Mutations in an antibody Fv modelled against a DUF2299 domain-containing protein

The target was a DUF2299 domain-containing protein from Thermoprotei: MSKQPSREDIRRFLLDKISSLKKEIELYEFLLKILEQGLPGEESQAKQKDILEVRVDNKTIGLITKHTGGLNLKLTVDMPEKLFEPDSLSRRLKMLGDTIKLSVSSDEKGFIREVNVTGIASSIILDGALEILRQYVIDRYLLITSPKK

The starting Fv, with its heavy chain (HC) and light chain (LC) each numbered sequentially, was: VH: DVQLQESGPSLVKPSQTLSLTCSVTGDSITSGGWSWIRKFPGNRLEYMGYVLYSGFTMYNPSLKSRISITRDTSKNQYYLDLNSVTTEDTATYYCANHYGAYWGQGTLVTVSA VL: DIVLTQSPATLSVTPGNSVSLSCRASQSVELSLHWYQQKSHESPRLLIKYASRRVSGIPSRFSGSGSGTDFTLSINSVETEDFGMYFCQQTYEIPYTFGGGTKLEIK

This is the structural model for those sequences.
Amino acid sequence: MSKQPSREDIRRFLLDKISSLKKEIELYEFLLKILEQGLPGEESQAKQKDILEVRVDNKTIGLITKHTGGLNLKLTVDMPEKLFEPDSLSRRLKMLGDTIKLSVSSDEKGFIREVNVTGIASSIILDGALEILRQYVIDRYLLITSPKK
Amino acid sequence: DVQLQESGPSLVKPSQTLSLTCSVTGDSITSGGWSWIRKFPGNRLEYMGYVLYSGFTMYNPSLKSRISITRDTSKNQYYLDLNSVTTEDTATYYCANHYGAYWGQGTLVTVSA
Amino acid sequence: DIVLTQSPATLSVTPGNSVSLSCRASQSVELSLHWYQQKSHESPRLLIKYASRRVSGIPSRFSGSGSGTDFTLSINSVETEDFGMYFCQQTYEIPYTFGGGTKLEIK
């Protein structure tokens, strides 16, 4: 005999769904804003220099935005903070300079939403940090989503 | 299709600078990263370093004092300079994209007096 | 530096049989372990990336497994064009390093 969900089970399910949908809405609003600013054929190259999609198998897993002295990563997939291992990323980035700082914000479930890298000394170092960050995100995603063994 | 091809001298004297060119066709080096790898006699491979389109470089620490990897996006080429070579630098040198999907054919460089 | 130890150094096999090649890392590289084939007079060819992800165009007889420190490349029903050198590479941390290689040769 299957157990019927309690009122509290249903409430928790609905709250989780609302939270997930809010994350999707934020993502699509951000992507729409990028589309409106960077329409193909006019200023797309100049505007796209500051924004990079992180992709695995044709799936966008994050967006990286360049700004003066720093990078912002918005994850578009659920990435547990503990499994992302921010301290490991910080050590890799500090290879580029001791002034580089990493900060991470997560939601109430412990999933990372944003990663900010600051203290980058030059635009050339910024591109190195971007490549390190991009590759790290891909590596963590593959580790978290791959079957064991 | 993307193709990479190494060019440069096949013989270099000790203490000189080994200079190689990688010519890329079928893709622009205005994006991505571009690497140099070498294979010593005895089949030992060594990752030497890479350059990003922007000029950022990352080198193998064992080579850091001697290596320079540069690029010229207008020629769609990137370069390896290895200073103060010895006979231990005799190897086949490969250019490759950063992620290893495309490799040049390799060029043997012998360091000999 | 992360040392990758490949074994055996040489593996003799009759075409049609299956083989497994080992790569062991001196510390965990998680899934950042890749496999290359290099035939005589050719450039290295990427077969498997991230331990188990076969590159497009690579025959399905090639497969990879493992994580952390122990990795295996398997070739089911070896064909004559498969003979040559096989190298593992880690990209977990700088400097990236390669294993010493396994020579796959006809028995």

All structures and effects were computed rather than measured, each effect coming from a comparison of predicted interfaces.

1. The first round put arginine in place of HC Tyr50 and tyrosine in place of LC Leu31. The calculation strongly disfavored the pair relative to the starting design, which remained the reference. HC Tyr50 had only grazed target Glu131, while LC Leu31 in CDR-L1 had packed against target Leu143. The variant had no reliable pose; a bulky ring may have fitted poorly beside Leu143, but either mutation could have been responsible.

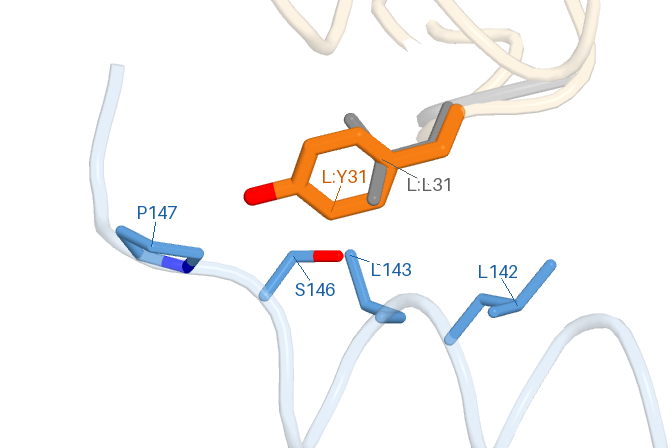
Tyrosine (orange) in place of LC Leu31 (gray), superposed on the earlier pose near target Leu142, Leu143, Ser146 and Pro147 (blue). Throughout, dashed lines are the polar contacts of just the one model drawn; the text goes by what most predictions agree on, which may be fewer bonds.

2. With tyrosine in place of LC Arg53, the modelled interaction became much weaker. This CDR-L2 arginine had formed a salt bridge with target Asp57 and packed on Leu142. Tyrosine cannot supply the positive charge, which plausibly explains why no dependable pose was found.

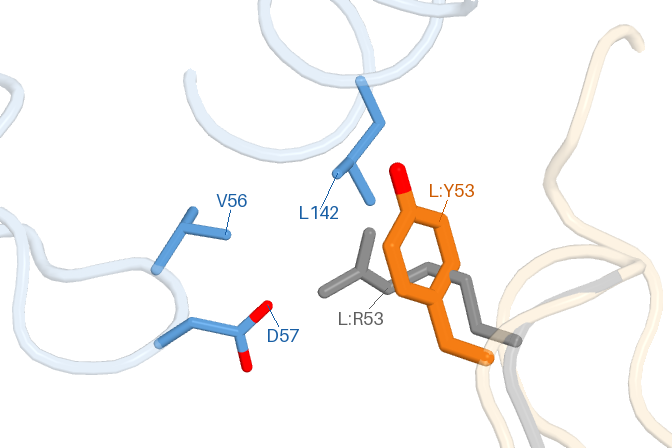
Tyrosine in place of LC Arg53, with target Val56, Asp57 and Leu142.

3. Alanine in place of HC Ser54 was heavily disfavored by the calculation. The serine, in CDR-H2, had hydrogen-bonded to target Asp127 and packed against it. Alanine kept the packing and bonded through its backbone, while HC Tyr53, Gly55 and Phe56 also came into contact with Asp127. Meanwhile, LC Tyr50 lost its hydrogen bond to target Asp139, and LC Tyr92 its backbone bond to target Arg92. Removing the hydroxyl seemed to have shifted the Fv at the light chain's expense.

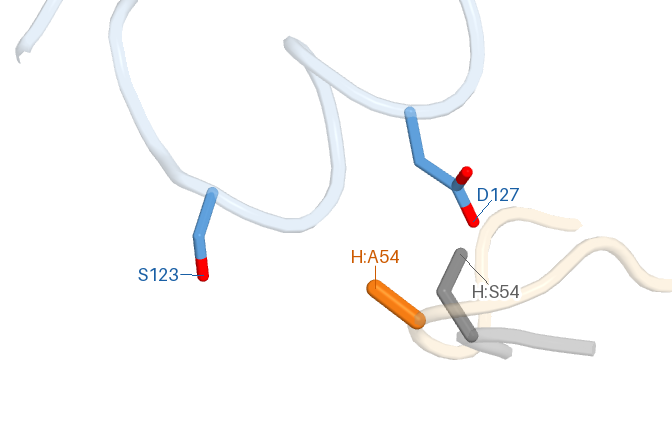
Alanine in place of HC Ser54, with target Ser123 and Asp127.

4. Serine in place of HC Gly55, together with leucine in place of HC Phe56, greatly weakened the modelled interaction. Gly55 had hardly reached target Ile124, but Phe56 had lain across a hydrophobic patch formed by target Leu96, Ile124, Ile125 and Gly128. The variant could not be placed with confidence. Leucine may have covered too little of the patch, or the loop may have needed the flexibility of glycine.

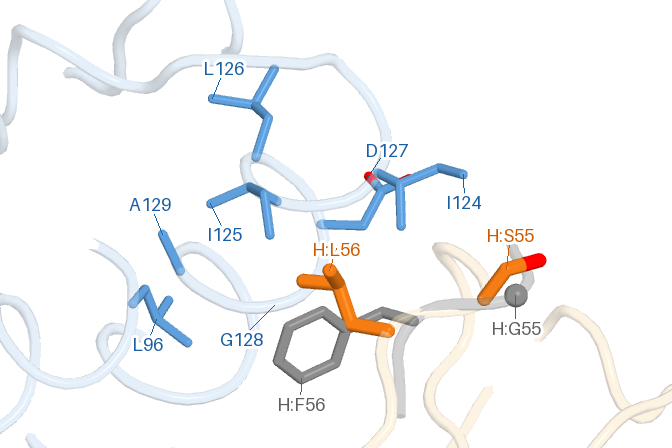
Serine and leucine in place of HC Gly55 and Phe56, superposed on the earlier pose near target Leu96 and Ile124 to Ala129.

5. Next came arginine in place of HC Met58 and tyrosine in place of HC His98, a combination the calculation disfavored by a wide margin. Met58 had brushed target Met95, Leu96 and Ile132, and His98 in CDR-H3 had hydrogen-bonded to target Glu131. No credible pose emerged. A charge beside nonpolar residues and a larger ring beside Glu131 were both possible causes.

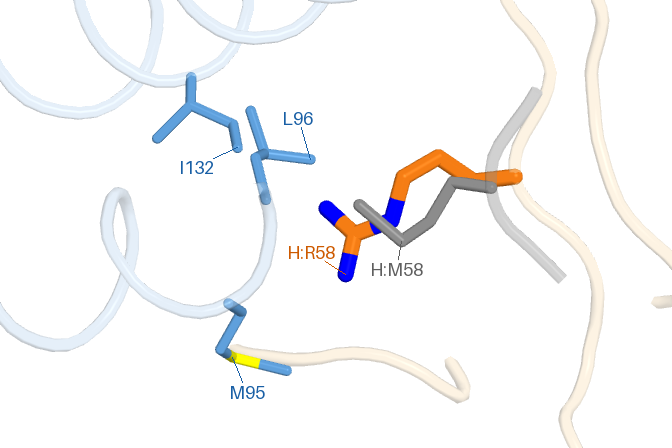
Arginine in place of HC Met58, with target Met95, Leu96 and Ile132.

6. Methionine in place of HC Leu52 and threonine in place of LC Ser32 made the modelled interaction far weaker. Leu52 had packed on target Glu131, and Ser32 had lightly touched target Asp139. Both mutations were chemically mild, and these contacts did not explain why the pose became uncertain.

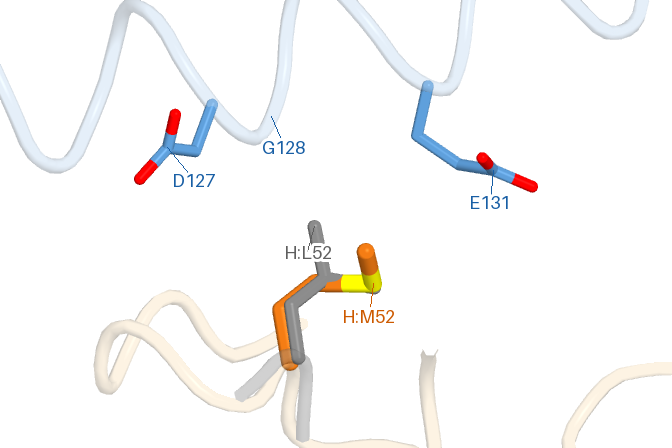
Methionine in place of HC Leu52, with target Asp127, Gly128 and Glu131.

7. A variant with aspartate in place of HC Ser54 and tyrosine in place of HC Gly55 was sharply disfavored by the calculation. It yielded no trustworthy pose. Aspartate would be expected to repel target Asp127, the serine's hydrogen-bond partner, and tyrosine may have crowded the loop near target Ile124. The starting design was still the reference.

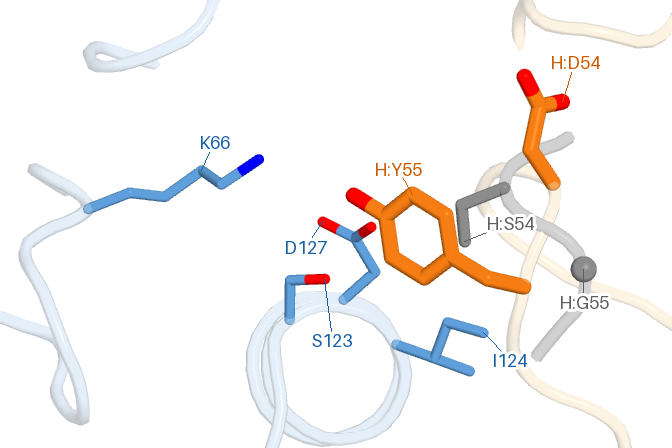
Aspartate and tyrosine in place of HC Ser54 and Gly55, superposed on the earlier pose near target Lys66, Ser123, Ile124 and Asp127.

8. When aspartate was put in place of LC Leu31 and phenylalanine in place of LC Tyr92, the modelled interaction weakened severely. The placement of the Fv was left unresolved. Tyr92, in CDR-L3, had bonded to target Arg92 through its backbone, as phenylalanine also could. Aspartate was therefore the likelier cause, since it set a charge where leucine had packed on target Leu143, although it was not tested alone.

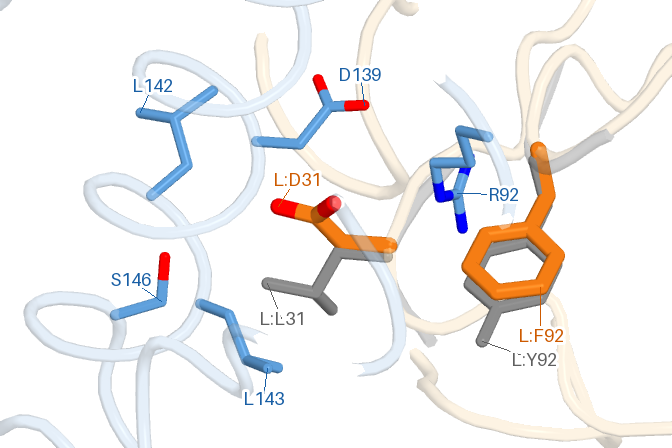
Aspartate and phenylalanine in place of LC Leu31 and Tyr92, superposed on the earlier pose near target Arg92, Asp139, Leu142, Leu143 and Ser146.

9. Alanine in place of HC Thr57 was favored by the calculation, and this variant became the reference. Neither residue made a persistent contact with the target, so the contacts did not account for the gain. An indirect effect on CDR-H2, which carried the neighboring Phe56, was possible.

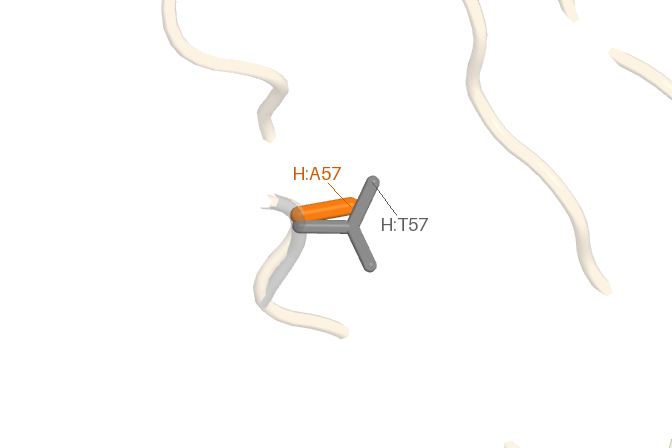
Alanine in place of HC Thr57, with no target residue near enough to be drawn.

10. Against the new reference, valine in place of HC Phe56 and lysine in place of LC Ser32 gave a much weaker modelled interaction. No reliable pose remained. Valine was probably too short to span the target's patch around Leu96 and Ile124, in keeping with round 4. Lysine might have paired with target Asp139 but might equally have lacked room, and the two effects could not be separated.

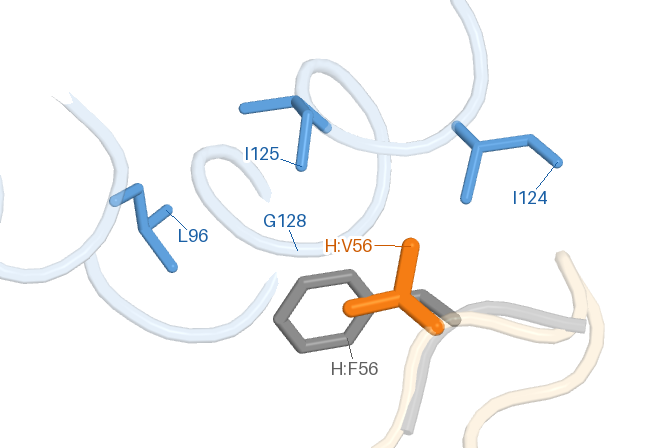
Valine in place of HC Phe56, superposed on the earlier pose near target Leu96, Ile124, Ile125 and Gly128.

11. The modelled interaction grew stronger with asparagine in place of HC Gly32 and isoleucine in place of LC Leu31. In CDR-H1, where glycine had made no lasting contact, the asparagine amide hydrogen-bonded to target Glu131. Isoleucine kept the packing on target Leu143 and extended it to Leu142, suggesting that a compact aliphatic side chain suited this surface. HC His98 also gained packing on target Glu131, and LC Tyr50 on target Asp139. Neither mutation could be credited alone, and both joined HC Ala57 in the reference.

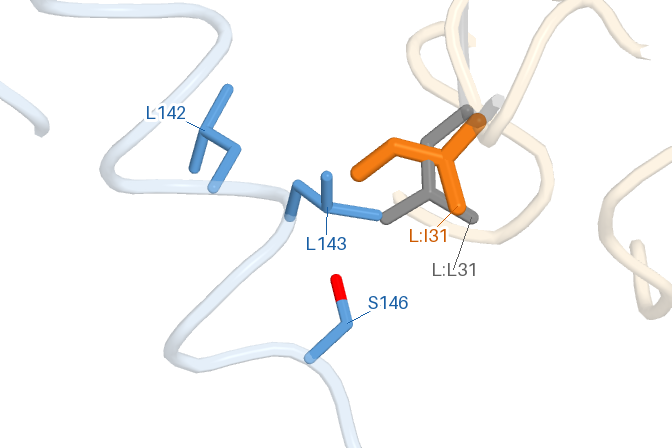
Isoleucine in place of LC Leu31, with target Leu142, Leu143 and Ser146.

12. Glutamine in place of HC Met58, combined with phenylalanine in place of LC Tyr92, was disfavored by the calculation. Glutamine still grazed target Leu96 but lost methionine's light contact with Ile132. Phenylalanine preserved the backbone hydrogen bond to target Arg92. As in round 5, a more polar residue may have suited the surroundings of Met58 poorly, though a cost from losing the tyrosine hydroxyl could not be excluded.

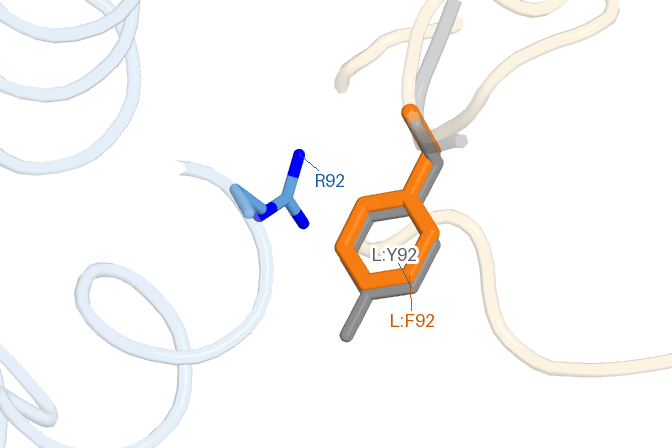
Phenylalanine in place of LC Tyr92, with target Arg92.

13. Tyrosine in place of LC Ser32 left the modelled interaction far weaker. The serine had only just reached target Asp139, and the variant had no well-defined pose. This single mutation suggested that there was little room at the position, which would also fit the results with threonine and lysine in rounds 6 and 10.

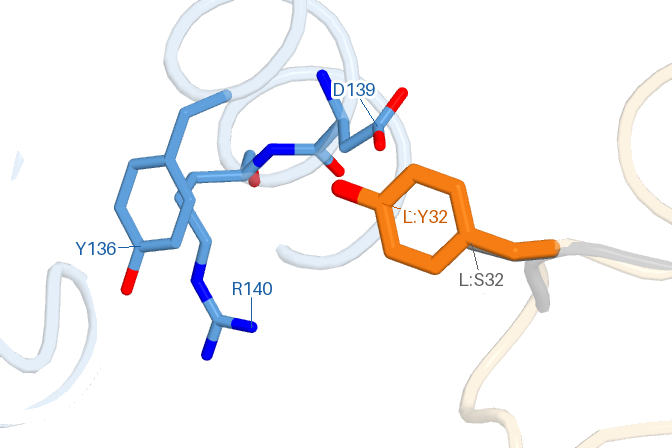
Tyrosine in place of LC Ser32, superposed on the earlier pose near target Tyr136, Asp139 and Arg140.

14. With lysine in place of HC His98 and tyrosine in place of LC Ser52, the modelled interaction became stronger. Lysine kept the packing on target Glu131 and replaced histidine's hydrogen bond with a salt bridge, as its more dependable positive charge would allow. Tyrosine just reached target Pro147, where serine had made no stable contact. The salt bridge was the more obvious explanation, but the mutations were not separated, and both were kept.

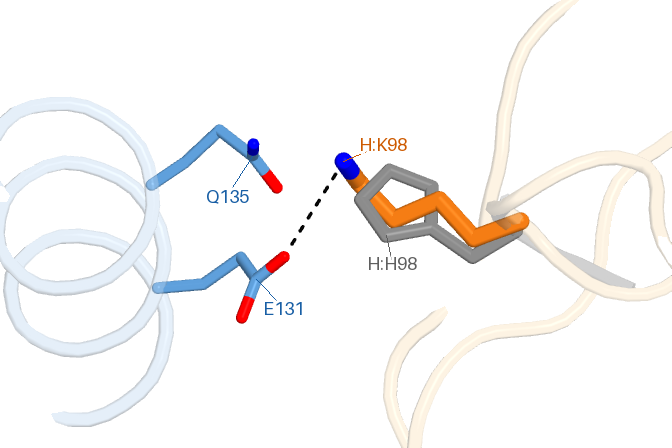
Lysine in place of HC His98, with target Glu131 and Gln135.

The design from round 14 was the best overall, with a confidently predicted interface and a far stronger modelled interaction than at the start. It carried HC Asn32, Ala57 and Lys98 and LC Ile31 and Tyr52: VH: DVQLQESGPSLVKPSQTLSLTCSVTGDSITSNGWSWIRKFPGNRLEYMGYVLYSGFAMYNPSLKSRISITRDTSKNQYYLDLNSVTTEDTATYYCANKYGAYWGQGTLVTVSA VL: DIVLTQSPATLSVTPGNSVSLSCRASQSVEISLHWYQQKSHESPRLLIKYAYRRVSGIPSRFSGSGSGTDFTLSINSVETEDFGMYFCQQTYEIPYTFGGGTKLEIK

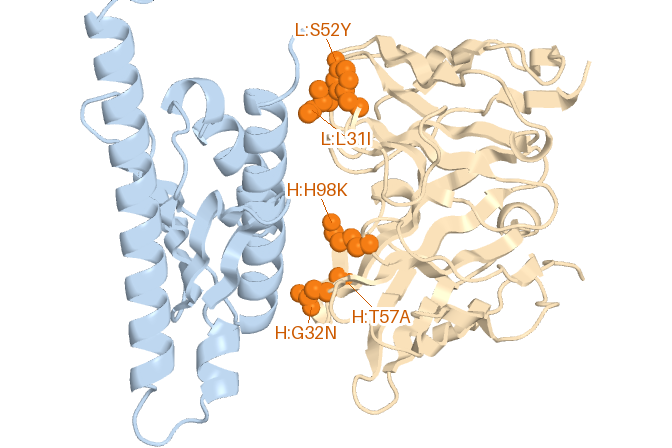
The final complex, with the target in pale blue, the Fv in pale orange and side chains that differ from the start as orange spheres.

Overall, the predictions favored a binder that matched both the charged and the nonpolar parts of a largely helical site. Target Glu131 was met by a positive side chain at HC Lys98, by packing from HC Leu52, and by a hydrogen bond from HC Tyr99, which also bonded to target Arg134. The nonpolar surfaces appeared to suit a large aromatic residue, HC Phe56, over target Leu96, Ile124 and Ile125, and a branched aliphatic one, LC Ile31, on target Leu142 and Leu143. LC Arg53 and Glu30 supplied opposite charges to target Asp57 and Arg140, respectively. LC Tyr50 hydrogen-bonded to target Gln135 and Asp139, and the LC Tyr92 backbone to target Arg92. Serine was preferred at HC 54 beside target Asp127, although neither its hydrogen bond nor that of HC Asn32 was evident in the final model.

The predictions argued most directly against replacing LC Arg53 with tyrosine, removing the hydroxyl of HC Ser54, or adding bulk at LC Ser32. With less certainty, because the mutations came in pairs, they also disfavored a smaller side chain at HC 56, any side chain at HC 55, more polar residues at HC 58, and an acidic or aromatic residue at LC 31.